Scientist: How does a binder grip a surface that mixes small hydrophobic side chains, tryptophans and charges? The target is a DNA-binding protein from Microbacteriaceae, and the binder is a 65-residue minibinder.

Target: MPEPVDFGAEVAAVVRAIPPAHVMTYGDVAAVLGSRASRAVGKVMAHEGSDLPWWRVVRSGGLPPVHHEARALEQYRVEGTPLRWSRDGASWRLDMRRARWSPSGDGWTDDGPPDEPDEPDGLGG

Starting binder: SYKRERKYARWLLNIIERSENPKVAIRVFKRLLRFGKRKGILSPKMIRELERYLRRQERKLRRQQ

In silico complex, binder last:
């Protein structure tokens, strides 16, 4: 199936809305947009991701974007994104149980990072 | 759970609030609302509130055109 003409803009809208200290997989982004094409999300991030919080979109299993692991780690430390370190401290990945921002995944628990402060102009009664 | 639906609703609001393109943001909001309905994430009350918010945003967009 062809992707919508403005699929890149839809990906950008989802990614900009991911709160700090949280992540989605490429598959998570595709799924919430009604697409099975996680590779298409990857292409958008590669071409248009420099202006987005690109470190918040990760590979399955909590692996950071390829080729940008050190830069991503800097952002995770700044935002307080939960990480899991190997026993010997030589490697790391995201702690997806706590960090994953996906309503269909198991990572939506109360013990993750705090939500962003609310801004006014939300749901009206 | 109620915490799950509130997080999901906040995410939908963020889509609109942080968007640089209101037309695309409204379309994404609609997709996410449909997804949340289908997955049983959203209570009927929350669905009604989000739909009311969406209608306000759609009216706002039309006035800009």
């Amino acid at each position: 199936m062809p992707e919508p003409v403005d699929f890149g803009a839809e990906v950008a809208a989802v990614v900009r809305a991911i709160p700090p200290a949280h992540v989605m997989t490429y598959g998570d982004v595709a799924a919430v947009l009604g697409s099975r094409a996680s590779r298409a999300v990857g292409k958008v991030m590669a071409h248009e991701g420099s202006d987005l919080p690109w470190w918040r979109v990760v590979r399955s299993g909590g692996l950071p974007p390829v080729h940008h692991e050190a830069r991503a780690l800097e952002q995770y430390r700044v935002e307080g994104t939960p990480l899991r370190w190997s026993r010997d401290g030589a490697s790391w990945r995201l702690d997806m149980r706590r960090a994953r921002w996906s309503p269909s995944g198991d990572g939506w628990t109360d013990d993750g990072p705090p939500d962003e402060p609310d801004e006014p102009d939300g749901l009206g009664g | 759970s109620y915490k799950r639906e509130r997080k999901y609703a906040r995410w939908l609001l963020n889509i609109i609030e942080r968007s640089e393109n209101p037309k695309v943001a409204i379309r994404v909001f609609k997709r996410l609302l449909r997804f949340g309905k289908r997955k049983g994430i959203l209570s009927p009350k929350m669905i009604r509130e989000l739909e009311r918010y969406l209608r306000r945003q759609e009216r706002k967009l039309r006035r800009q055109q």

Colleague: It has to cover nonpolar patches without stranding charges away from water. Every structure and outcome here comes from prediction rather than measurement.

Scientist: Binder R27, in helix 2, forms salt bridges with target D6 and E10. How does R27H alter the interaction?

Colleague: Predicted binding is essentially unaltered, so the parent, our best design so far, stays. H27 meets target V5 in a shifted pose, and new packing may offset the lost bridges.

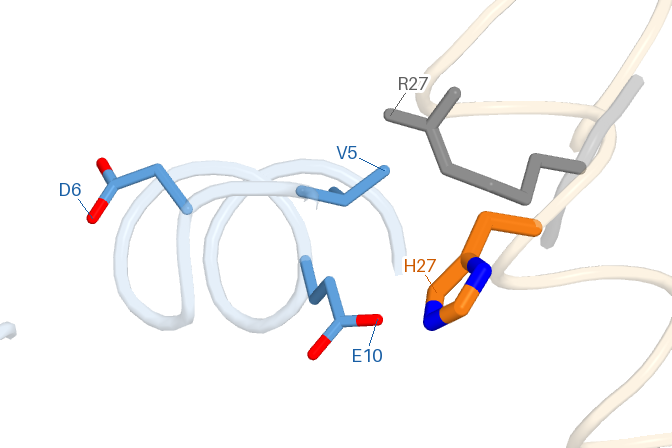
R27H near target D6, E10 and V5, with the old side chain gray, the new orange and target residues blue. Only one of the repeated predictions is pictured each time, with dashes for its possible hydrogen bonds; the text counts only contacts that most of the models share.

Scientist: Binder loop residue E20 pairs with target R16. How's binding affected by E20V?

Colleague: It isn't, really, in the prediction. Valine rests against R16 instead, suggesting the charge pair is dispensable. The parent stays.

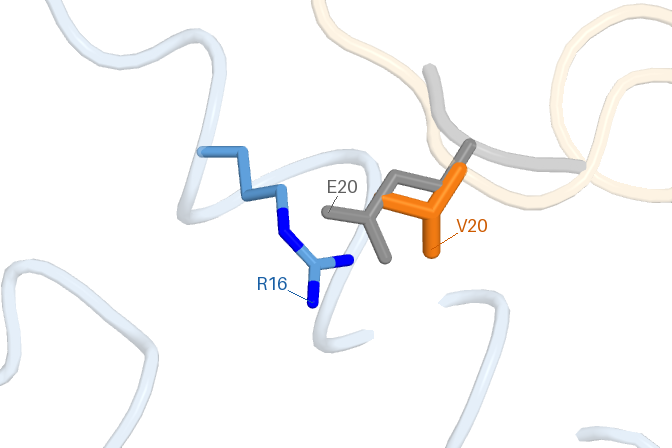
E20V beside target R16.

Scientist: In binder helix 1, I15 touches target A17, and R18 lies near target R56. Does I15V+R18L affect binding?

Colleague: It seems to: predicted binding improves, making this the parent. V15 keeps the A17 contact, L18 grazes target R16 and A17, and binder F35 gains target A31 and P103. Relieving repulsion between the arginines may help, but neither swap is tested alone.

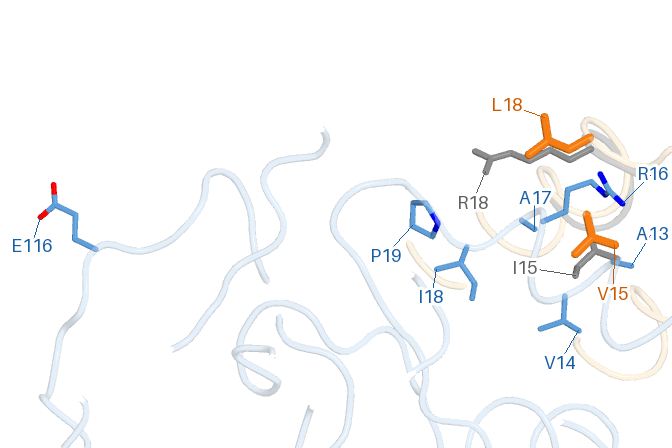
I15V+R18L around target A13, R16 and A17.

Scientist: Binder W11, in helix 1, contacts target V14, A17, M24, V32, W101 and W108, while loop residue I41 meets target P103. Characterise the outcome of W11F+I41V.

Colleague: Improved predicted binding, and both swaps carry forward. F11 keeps those partners except V32 and W108, and V41 only brushes P103. Smaller side chains may fit more comfortably, though the credit can't be divided.

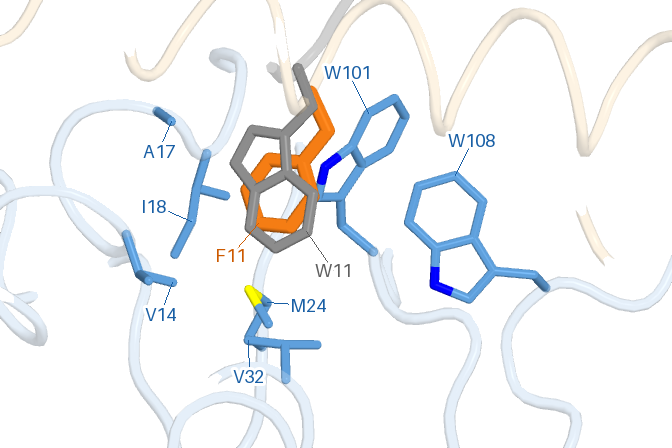
W11F among target V14, A17, M24, V32, W101 and W108.

Scientist: Binder K3, in helix 1, grazes target D110, and F35, in helix 2, covers target A31, V32 and P103. What does K3E+F35Q do to the interaction?

Colleague: It leaves the modelled interaction about as strong, so neither is kept. E3 has no lasting contact, while Q35 hydrogen-bonds to the backbone of target V32, perhaps compensating for the lost ring.

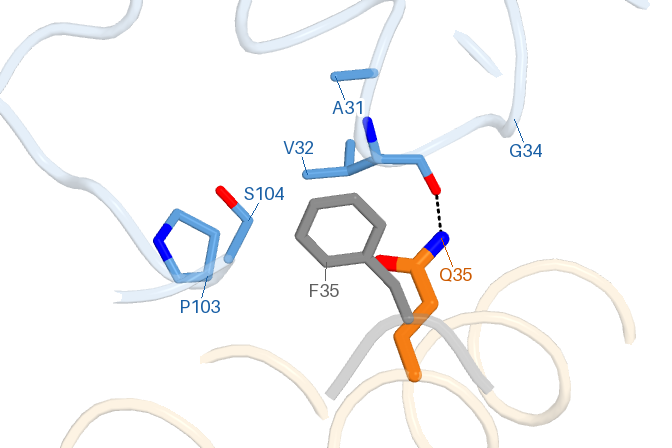
F35Q near target A31, V32 and P103.

Scientist: Binder L18 brushes target R16 and A17, and V28, in helix 2, sits against target E10, A13 and L33. How's binding affected by L18W+V28N?

Colleague: Very negatively, by prediction, and the parent stays. No reliable pose emerges, so contacts can't explain it. Burying a polar amide or accommodating tryptophan could each be costly.

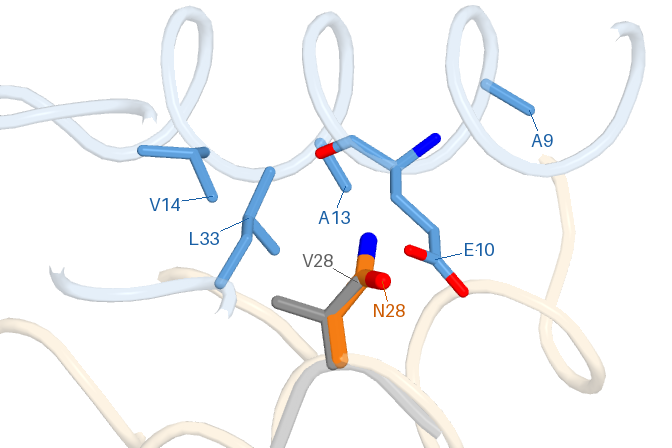
V28N laid onto the parent's pose, near target E10, A13 and L33.

Scientist: Binder V28 has those same partners, and L32, a turn along, touches target V32. Does V28A+L32Q affect binding?

Colleague: It seems to: predicted binding weakens sharply, and both are dropped. The pose is again uncertain. Shrinking one hydrophobic side chain and making its neighbour polar may undermine helix 2's grip.

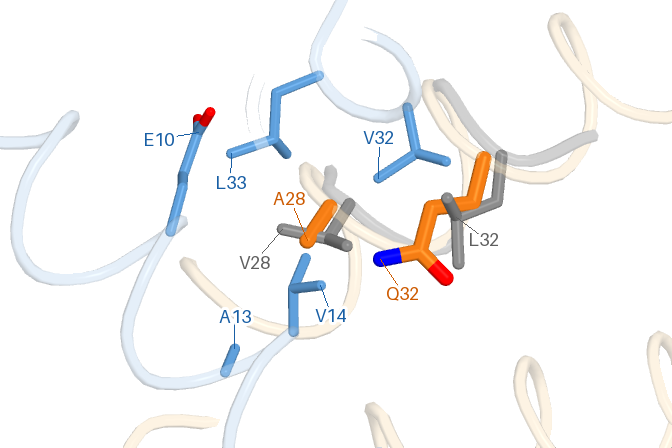
V28A+L32Q near target E10, V32 and L33.

Scientist: Characterise L32F alone, at that contact with target V32.

Colleague: Greatly impaired binding in the model, so leucine stays. F32 reaches target V14, V32 and W108, but the pose shifts. Binder F11 loses target V14 and M24, and binder N14 loses its hydrogen bond to target A17's backbone. The ring may be too bulky here.

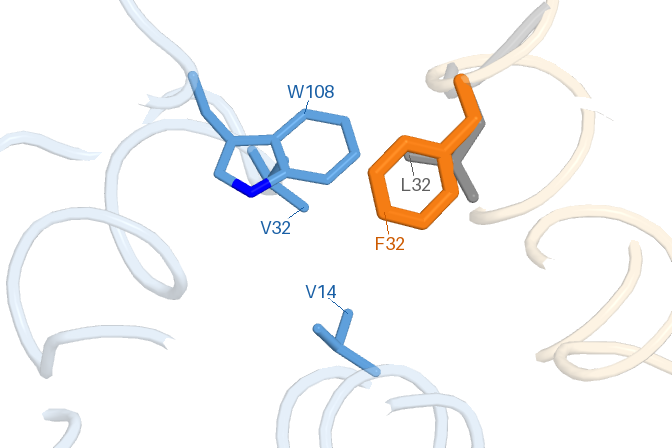
L32F near target V14, V32 and W108, with the old binder laid onto the new pose.

Scientist: Binder K3 skims target D110, and F11 contacts target V14, A17, M24 and W101. How does K3N+F11L alter the interaction?

Colleague: Its predicted strength is about the same, and the parent stays. N3 finds no steady partner. L11 retains A17 and W101, while binder V15 gains target A13, which may make up the difference.

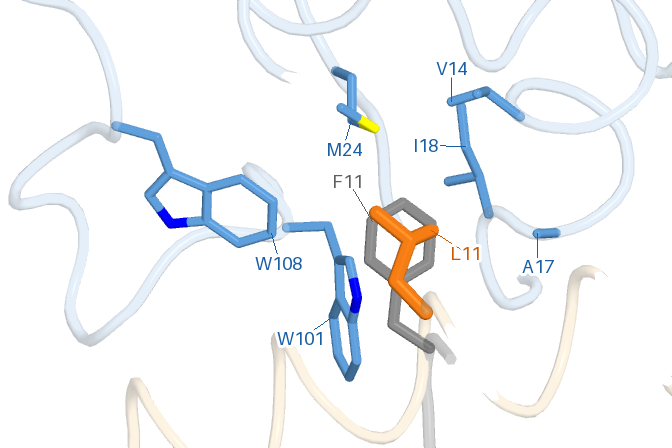
F11L among target V14, A17, M24 and W101.

Scientist: Binder V15 touches target A17, and R27 bridges to target D6 and E10. How's binding affected by V15W+R27E?

Colleague: Negatively, by a wide predicted margin, so neither survives. W15 meets target A13 and A17 in a shifted pose, while E27 touches target V5 and approaches E10. Histidine is tolerated at 27, so charge repulsion or tryptophan's bulk seems likelier than the lost bridges alone.

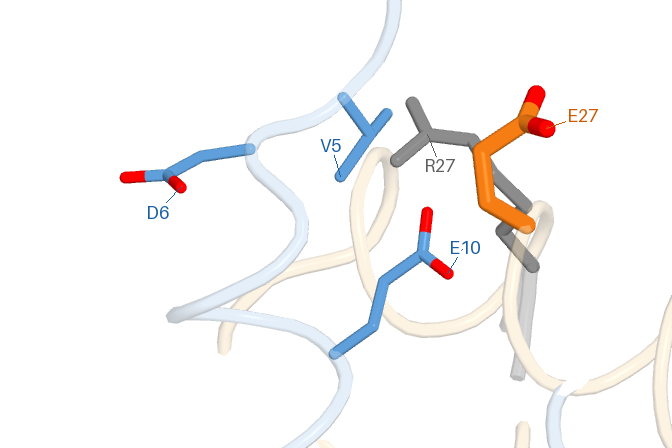
R27E near target V5, D6 and E10.

Scientist: Does K3A affect binding, given the lysine's light touch on target D110?

Colleague: It doesn't appear to in the prediction, and the parent stays. A3 makes no stable contact, suggesting this position contributes little.

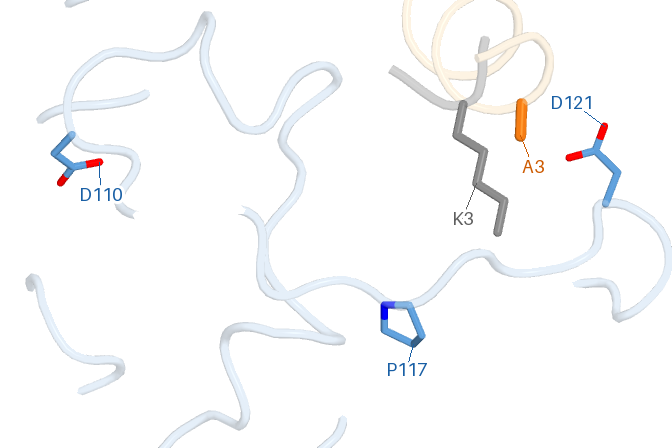
K3A with target D110, P117 and D121.

Scientist: Binder R6, in helix 1, has no steady target partner. Characterise R6L.

Colleague: Essentially unchanged predicted binding, so it isn't kept. Leucine finds no partner either, probably because it lies outside the interface.

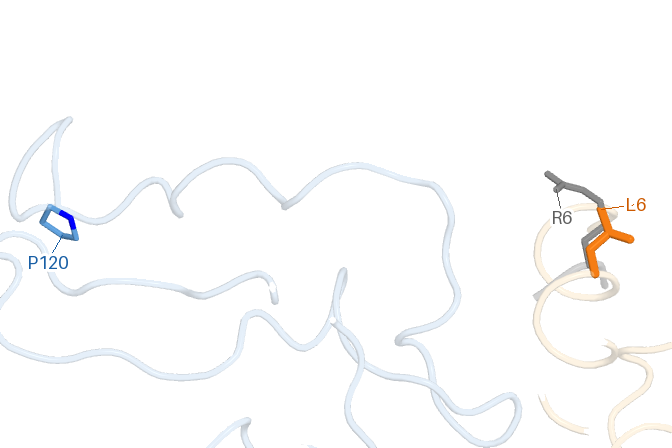
R6L with target P120.

Scientist: Next door, binder K7 lies against target W101 and W108. How does K7R alter the interaction?

Colleague: Computed binding is much the same, and lysine stays. R7 holds only W101, and binder Y8 also loses W108 as the pose moves. The contacts don't explain why those losses are tolerated.

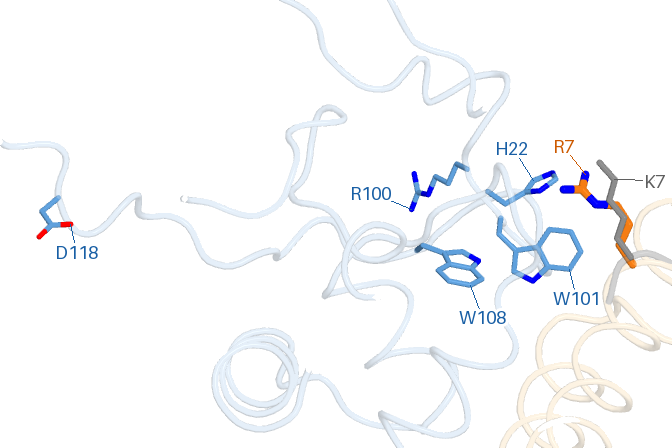
K7R near target W101 and W108.

Scientist: Binder V24, in helix 2, rests on target A9 and E10. How's binding affected by V24A?

Colleague: Positively, in the model, and this design becomes the parent. A24 keeps both partners, and its smaller size may let the binder settle differently. Binder Y8 gains target S104, and binder L18 and E20 lean on target R16. However, F11 loses target V14 and M24, and N14 loses its backbone hydrogen bond.

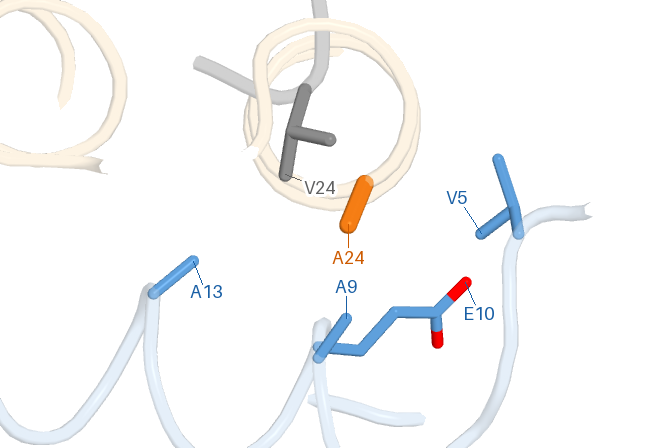
V24A beside target A9 and E10.

Scientist: Binder A24 now touches target A9 and E10, while V41 grazes target P103 and S104. Does A24V+V41L affect binding?

Colleague: It seems to: predicted binding weakens, so the parent stays. V24 keeps the same partners and L41 reaches target W108, but binder Y8 loses P103 and S104. That fits a preference for alanine at 24, though leucine may contribute.

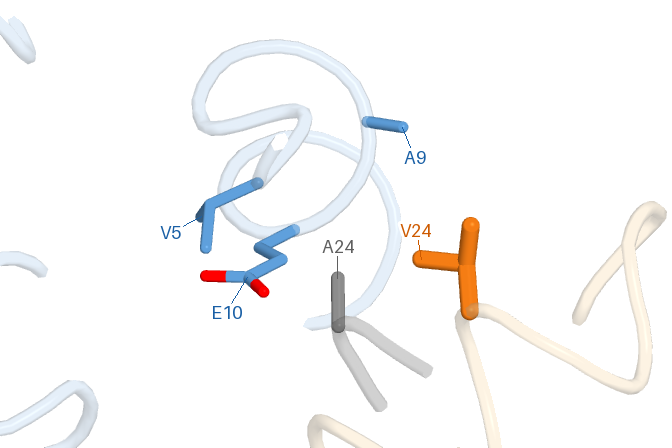
A24V near target V5, A9 and E10.

Scientist: Binder N14, in helix 1, touches target A17, and F35 now lies on target W108. Characterise N14F+F35K.

Colleague: Roughly unchanged binding, as modelled, and neither is kept. F14 still meets A17, while K35 only skims target A31, V32, W108 and D110. A new salt bridge from binder K39 to target D106 may offset the lost packing.

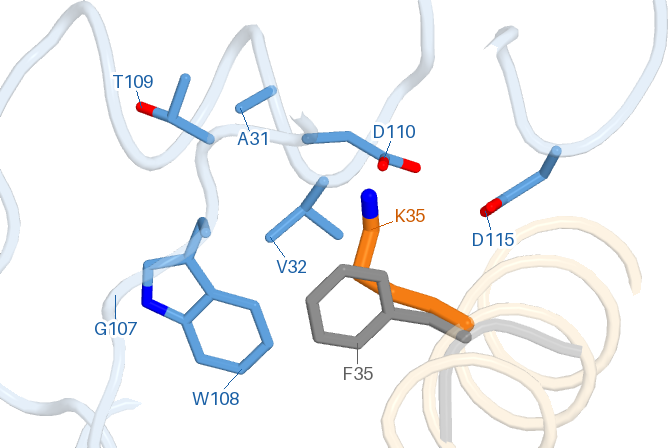
F35K near target A31, V32, W108 and D110.

Scientist: Binder F11 contacts target A17, W101 and W108, and V41 brushes target P103 and S104. How does F11L+V41M alter the interaction?

Colleague: The predicted interaction is greatly diminished, and the parent stays. L11 lacks the W108 contact, M41 settles on P103, and binder Y8 loses S104. Since F11L is tolerated alongside K3N in the earlier parent, either methionine is costly or this pose depends more on the ring.

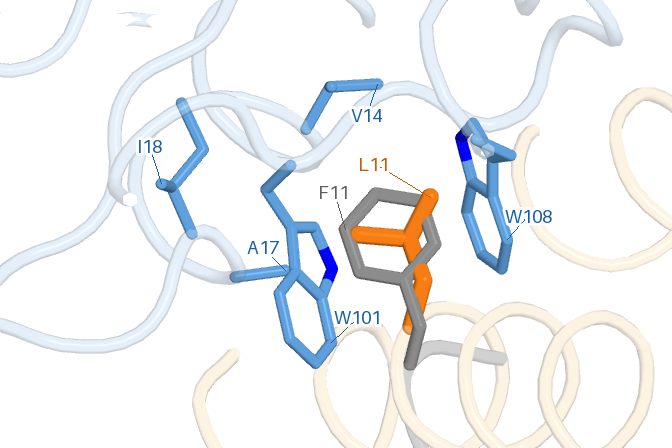
F11L among target A17, W101 and W108.

Scientist: Which design comes out best overall?

Colleague: The one carrying W11F+I15V+R18L+V24A+I41V. It has a confidently modelled interface and is predicted to bind far better than the start.

Its sequence: SYKRERKYARFLLNVIELSENPKAAIRVFKRLLRFGKRKGVLSPKMIRELERYLRRQERKLRRQQ

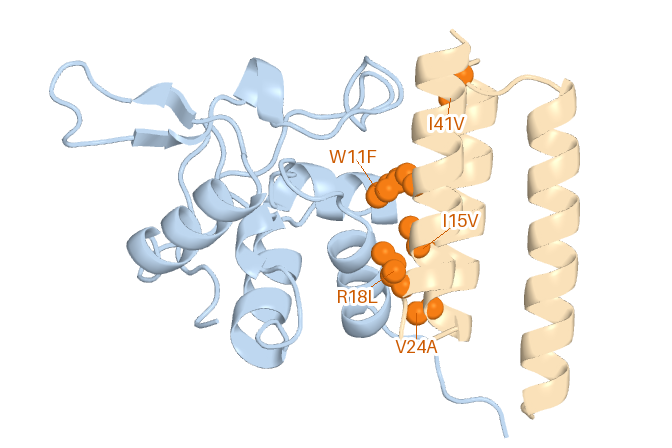
The final complex, with the target pale blue, the binder pale orange and side chains that differ from the start as orange spheres.

Scientist: So what does this target want from a binder?

Colleague: The predictions favor hydrophobic side chains of restrained size. On helix 1, that means F11 against target A17, W101 and W108, with Y8 on target P103, S104 and W108. On helix 2, they favor small A24 against target A9 and E10, V28 against target E10 and V14, and L32 against target V32 and W108. V15 with L18, and F11 with V41, are favored as pairs.

Binder positions 3, 6, 7, 14, 20 and 35 tolerate the swaps tried, and the salt bridges from 20 and 27 seem individually replaceable. The predictions argue directly against phenylalanine at 32. From paired swaps only, they also caution against polar residues at 28 or 32, glutamate at 27, tryptophan at 15 or 18, and longer side chains at 41.